# Side-chain swaps in a minibinder against prefoldin subunit beta

The target was prefoldin subunit beta from a Nitrososphaeria archaeon.

Target sequence: MSEEIPAWLRERLARFEEMQRSLQAVQIQKRQIDLENSEIERALDELKKTSPEDAIYKFSGQILIKVNKDELVKELEEKLELNKTRISILAKQEEKLKQSLTELQSKISSALSGQPGALRES

Starting binder: SREEKEKRALELFKKVHEKGLSPEEIASLFPKYLKEKKGDFSLDGVIIVIPPEDPEKLLEAIIKNFFEKAEKAGISDEEALKLVEEFVKKVLSQ

Backbone model:
Amino acid sequence: MSEEIPAWLRERLARFEEMQRSLQAVQIQKRQIDLENSEIERALDELKKTSPEDAIYKFSGQILIKVNKDELVKELEEKLELNKTRISILAKQEEKLKQSLTELQSKISSALSGQPGALRES
Amino acid sequence: SREEKEKRALELFKKVHEKGLSPEEIASLFPKYLKEKKGDFSLDGVIIVIPPEDPEKLLEAIIKNFFEKAEKAGISDEEALKLVEEFVKKVLSQ
């Protein structure tokens, strides 16, 4: 049974599975960054409502730090900008993986349908 | 309910405050205790804003954020309250 499957087809099936795992990892990472950005934007909205007399605290690791509003806003805005770049990179990786998976699925499907020239010998 | 457990946790923190620890000291000690008991759990990145005439609101904000982070970490409200109770017992016994 397994002896009749061409080696190049078995390799493509393995690559398909590897790319699926990679796609899932990229999608999870993108979702985590999106959630982080939502939290940052809510924090920025709340900071805009603060008065100069308000005390602002941030947890950094295991310590509570009293922070300056303008410095915190700047830090959060810089984080949002960095995250936009990270999301753009991940989106390009996701698109490439989706295209590669679609191409491999088509080649595997053609090989299984028995169409002329669908199987390529190595 | 969550609100009832948050209110109970606040009462417990107020007892520690009455013992002589400021709200800021309690806010610093509680995360260290959480690290000891739940090594993966963290309040890192949490931002708290309070008006200057109401330092008790720091305790309220910490408790609210703790229960929210605990929920996201899969810790039930009952377990979260128990962590507060154990922390307060440790502090009050010293």

All structures and changes in binding described here were computed, not measured.

## The binder's strand and second helix

The first step combined D44Q, in the loop before the binder's strand, with I48W in the strand itself, and predicted binding was weaker. Asp44 had hydrogen-bonded to the backbone of target Gly61, while Ile48 had paired with the backbone of target Tyr57 and rested against Phe59. The variant could not be placed reliably. Tryptophan may have been too bulky, but the swaps were not separated.

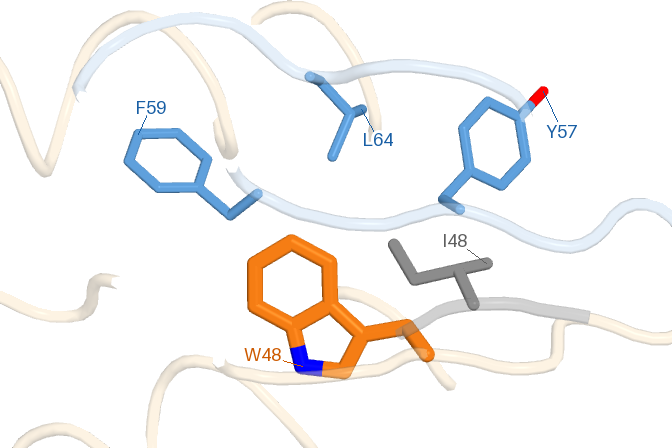
I48W beside target Tyr57, Phe59 and Leu64, with the old side chain in gray, the new one in orange and target residues in blue. Here and below, any dashes link polar atoms that lie close in one sampled model; only those that persist from model to model count as bonds in the text.

A27G, in the second helix, was predicted to be beneficial and became the running best. Both alanine and glycine only grazed target Phe59 and Leu64, and the gains appeared elsewhere. Binder Ser28 met target Ile63 and hydrogen-bonded to the Leu64 backbone, and binder Asp44 bonded to the Gln62 backbone. Removing the methyl group probably let the helix settle closer.

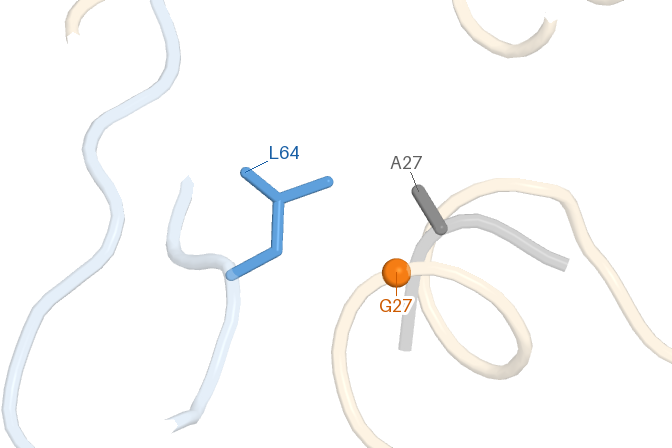
A27G next to target Leu64.

With G27D and K35R in the second helix, I50S in the strand and L58A in the third helix, the design ranked far lower and had no dependable bound structure. Lys35 had lain against target Gln62, and both Ile50 and Leu58 against Tyr57. Reduced nonpolar cover for that ring, or a charge near target Phe59 and Leu64, could have been responsible.

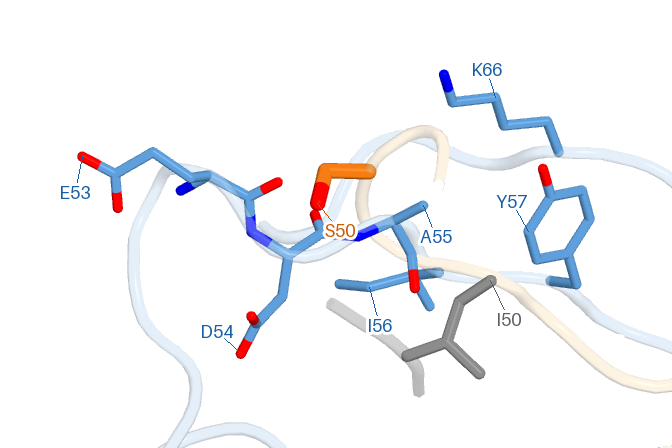
I50S, laid onto the earlier design's pose, near target Ala55, Ile56 and Tyr57.

## The face toward the target's helices

Pairing I47V in the strand with E68R in the third helix gave stronger predicted binding, and both were carried forward. Val47 kept isoleucine's contact with target Leu72 and added Ala43. Glu68 had lacked a steady partner, whereas Arg68 formed a salt bridge with target Glu39 and lay along Arg42, despite their like charges. Either the new ion pair or a better fit of valine could explain the gain.

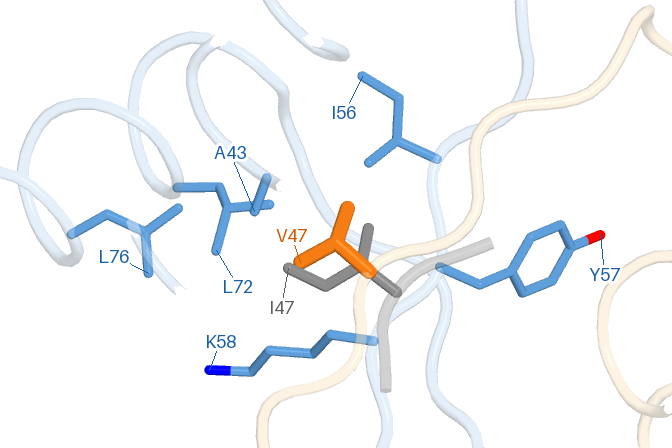
I47V among target Ala43, Ile56, Leu72 and Leu76.

N65F, also in the third helix, was predicted to be strongly deleterious. Asn65 had hydrogen-bonded to target Arg42, which a phenyl ring cannot do in the same way, and Phe65 found no lasting contact. A salt bridge gained between binder Lys72 and target Glu39 evidently did not compensate.

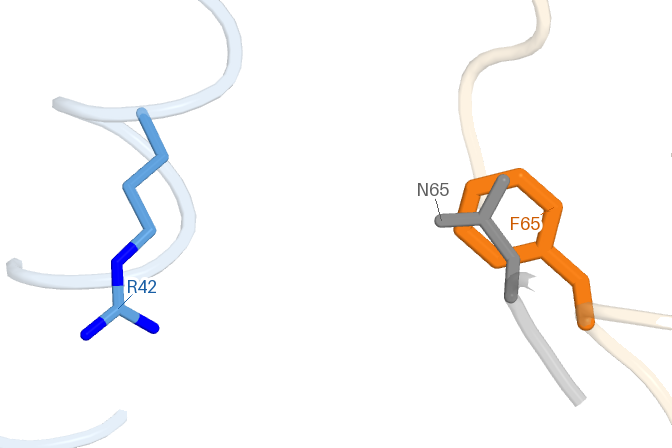
N65F beside target Arg42.

The variant carrying I48V and N65Q was expected to be a much weaker binder. Val48 lost the backbone pairing with target Tyr57 and only brushed residues such as Glu46 and Ile56. Gln65 left target Arg42 for Phe59. These changes suggested a displaced binder, perhaps because glutamine was too long to reproduce asparagine's bond, although neither swap was isolated.

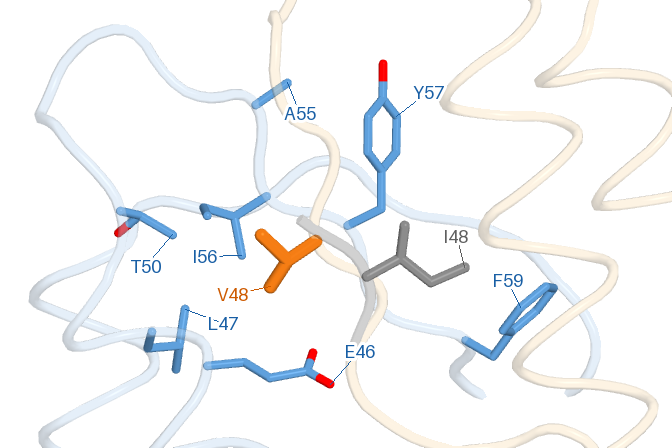
I48V with target Glu46, Ile56, Tyr57 and Phe59.

## The strand pairing and its flanks

P52D, in the loop after the strand, was predicted to be neutral and was not kept. Proline had leaned on target Glu53, while aspartate, which has the backbone NH that proline lacks, made a backbone hydrogen bond with it. Binder Glu53 also gained a salt bridge to target Lys66. Why these additions brought no net benefit was unclear.

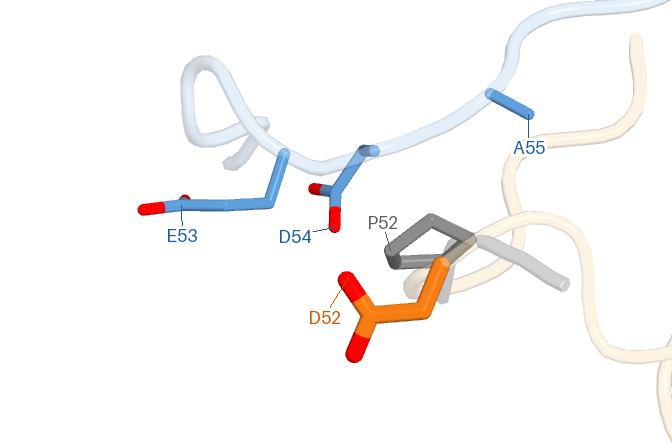
P52D near target Glu53, Asp54 and Ala55.

Predicted binding was likewise about unchanged by E24R in the second helix, so Glu24 stayed. Arginine lost glutamate's hydrogen bond to target Tyr57 but still lay against the ring, suggesting that the bond was dispensable. Nearby, binder Lys32 gained target Gln62, while Ser28 lost Ile63 and Asp44 shifted toward Gly61.

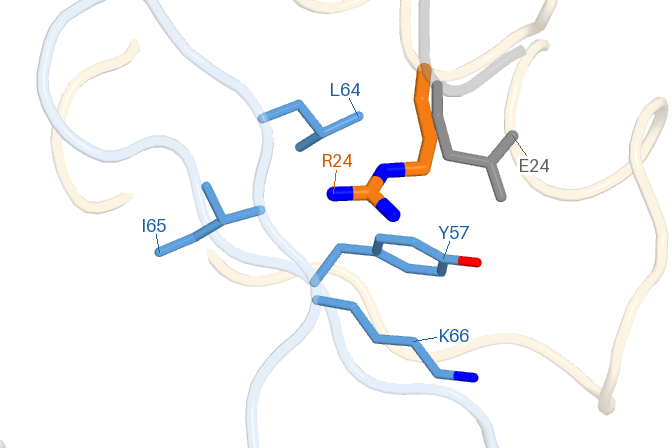
E24R with target Tyr57, Leu64 and Lys66.

The next step introduced P31V, I48A, V49I and L58F, and ranked far lower. No trustworthy complex emerged. Binder Pro31 and Ile48 had both covered target Phe59, Val49 had met Thr50 and Asp54, and Leu58 had touched Tyr57 and Leu64. Resizing so many nonpolar side chains together may have spoiled the fit.

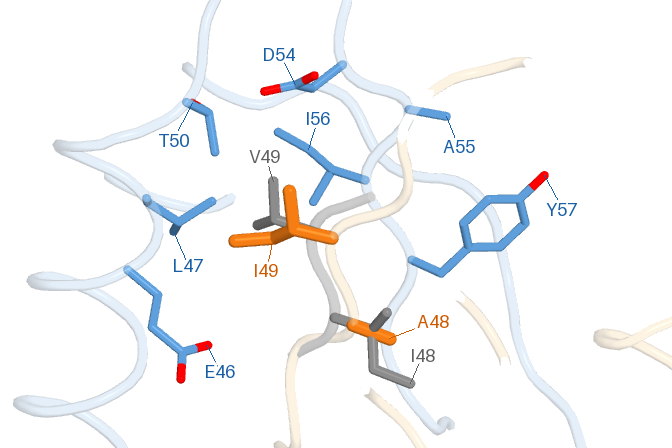
V49I and I48A opposite target Thr50, Asp54, Ile56 and Tyr57.

L43R and P52V, in the loops at either end of the strand, made predicted binding much weaker and left the binding mode uncertain. Leu43 had rested on target Phe59, and Pro52 on Glu53. Since position 52 had tolerated aspartate, the charge placed beside Phe59 was the likelier cause, though valine was not tested alone.

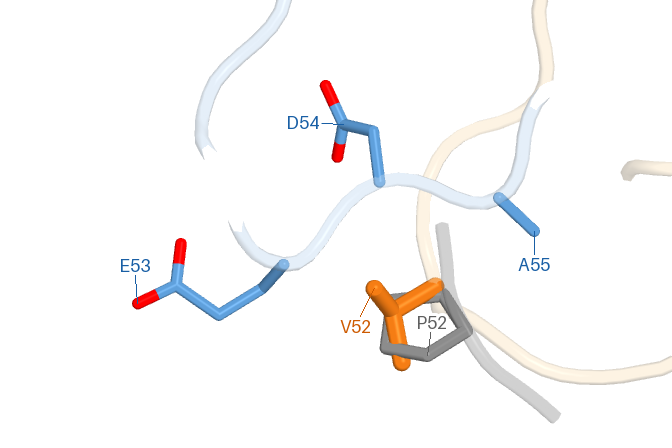
P52V near target Glu53, Asp54 and Ala55.

Together, D44S, I48V, I50A and P52A ranked higher and formed the new running best. Ser44 kept the hydrogen bond to target Gly61, though not that to Gln62. Val48 preserved the pairing with target Tyr57 and the contact with Phe59, so valine did not inevitably cause the displacement seen alongside N65Q. Ala50 retained its backbone bond to target Ala55 but gave up Tyr57, and Ala52 added a backbone bond to Glu53.

Elsewhere, binder Lys32 and Val49 gained target Gln62 and Glu46, while Ser28, Leu58 and Ile62 lost contact with Ile63, Leu64 and Phe59, respectively. Smaller side chains may have let the strands pair more comfortably, but no single swap could be credited.

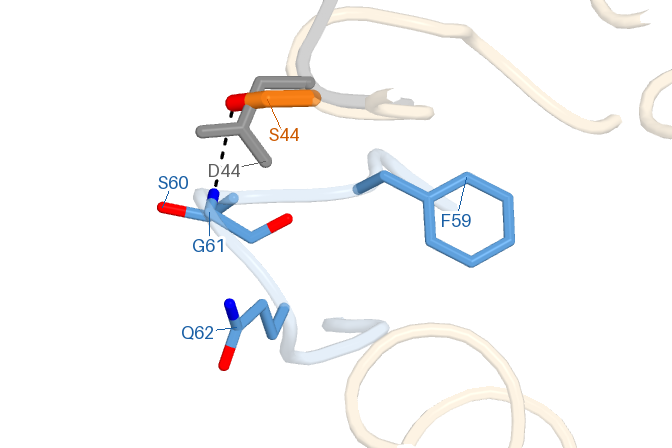
D44S beside target Phe59, Ser60, Gly61 and Gln62.

## Around the target's aromatic residues and turn

G27Y with V48L was predicted to be highly deleterious. Tyr27 pressed against target Phe59 and Leu64, and Leu48 kept its backbone pairing but moved from Phe59 to Leu64. Binder Glu24 lost target Tyr57, and Ser28 lost its bond to Leu64. The added bulk plausibly pushed the second helix away, consistent with the earlier benefit of glycine.

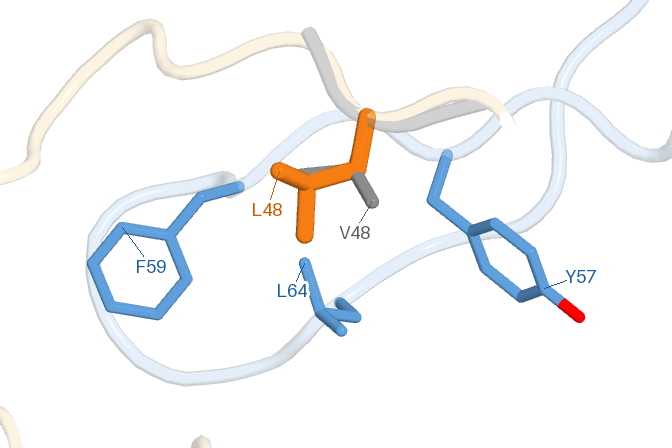
V48L with target Tyr57, Phe59 and Leu64.

A step comprising P23R, S44L, A50L and R68Y produced what was expected to be a far weaker binder, with no well-defined position on the target. Pro23, in the second helix, had only skimmed target Leu64, and Ala50 had bonded through its backbone. Leucine at 44 lacked serine's hydroxyl, and tyrosine at 68 could not form the salt bridge to target Glu39. Either loss may have contributed.

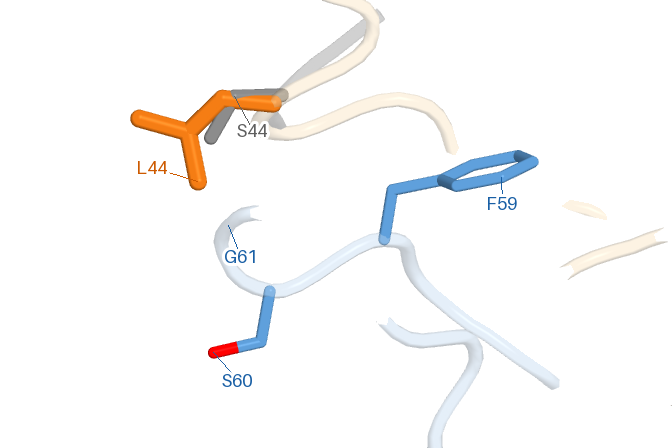
S44L near target Phe59, Ser60 and Gly61.

For P23A, E24D, S44A and A50M, predicted binding was much weaker. Ala23 made no stable contact, the shorter Asp24 hardly reached target Tyr57, and Ala44 lost the bond to Gly61. Met50 added contact with target Ala55 and Tyr57, but binder Val48 lost Phe59, Val49 lost Glu46 and Lys69 lost its salt bridge to Glu39. Those losses apparently outweighed the gains, which included renewed contacts by binder Leu58 and Ile62.

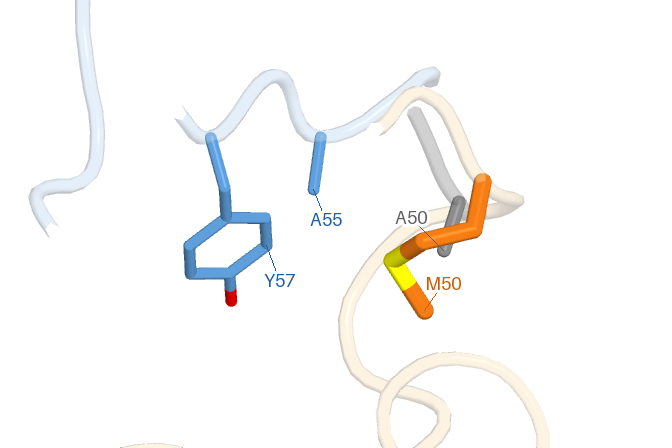
A50M beside target Ala55 and Tyr57.

The combination of P31A, K35E, V48I and K72S ranked about level with the running best and was not adopted. Ala31 kept proline's contacts with target Phe59 and Gln62, Glu35 added a hydrogen bond to Gln62, and Ile48 behaved like valine. Lys72 had scarcely reached target Ser38, so serine had little to lose. Binder Glu24 lost its bond to Tyr57 and Val46 its side-chain contact with Phe59, with no evident net cost.

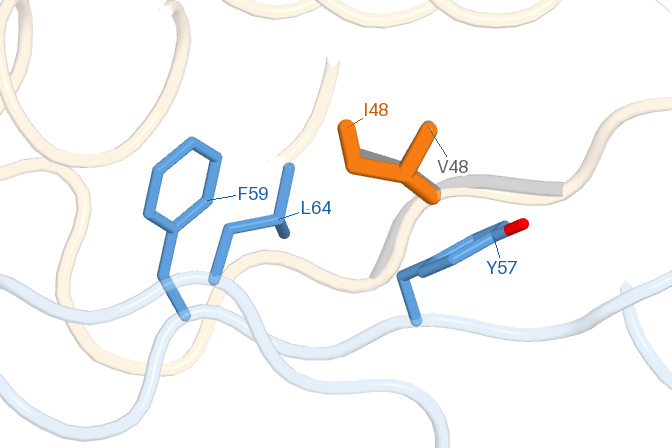
V48I with target Tyr57, Phe59 and Leu64.

E24P, K32R, S44Q and R68D were jointly predicted to be severely deleterious. Arg32 still met target Gln62 and Gln44 still bonded to Gly61, but Pro24 retained only a glancing contact with Tyr57. Asp68 lost both target Glu39 and Arg42, and binder Val47 lost its hydrogen bond involving the backbone with Arg42. Binder Pro31 and Val49 also lost contacts. The charge reversal near Glu39 was a plausible cause, but remained confounded with the other swaps.

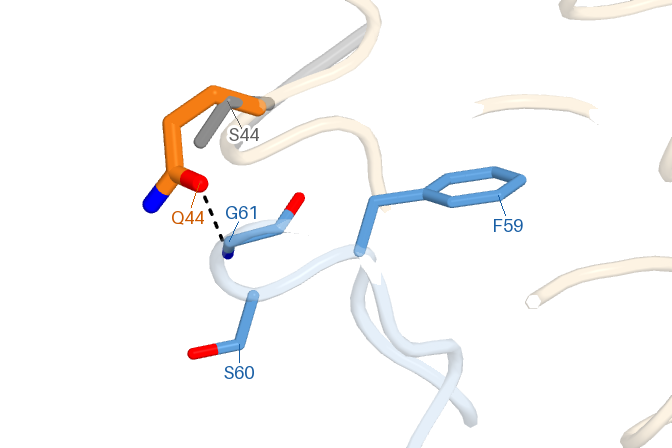
S44Q near target Phe59, Ser60 and Gly61.

## The resulting interface

The best design overall carried A27G, D44S, I47V, I48V, I50A, P52A and E68R. It ranked far higher than the start, and its interface was modelled with confidence.

Final binder: SREEKEKRALELFKKVHEKGLSPEEIGSLFPKYLKEKKGDFSLSGVVVVAPAEDPEKLLEAIIKNFFRKAEKAGISDEEALKLVEEFVKKVLSQ

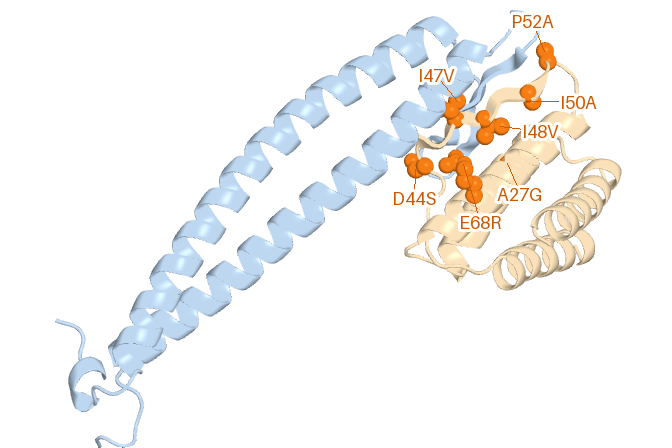
The final complex, with the target in pale blue, the binder in pale orange and side chains that differ from the start as orange spheres.

The predictions favored a binder whose residues 45 to 52 paired by backbone with target Phe59, Tyr57, Ala55 and Glu53. Compact side chains suited this strand: valine at 47 and 49, valine or isoleucine at 48, and alanine at 50 and 52. Binder Pro31, Leu43, Val46 and Val48 supplied nonpolar cover for target Phe59, and Leu58 did so for Tyr57.

Around the strand, they favored glycine at 27, a small polar residue at 44 to bond with target Gly61, asparagine at 65 for Arg42, and arginine at 68, alongside Lys69, for Glu39. Positions 24, 31, 35, 52 and 72 accepted some variation. The clearest change to avoid was replacing Asn65 with phenylalanine. Bulk or charge at 27, charge at 43, side chains at 48 other than valine or isoleucine, and loss of Arg68 were also disfavored, although that evidence came only from combined swaps.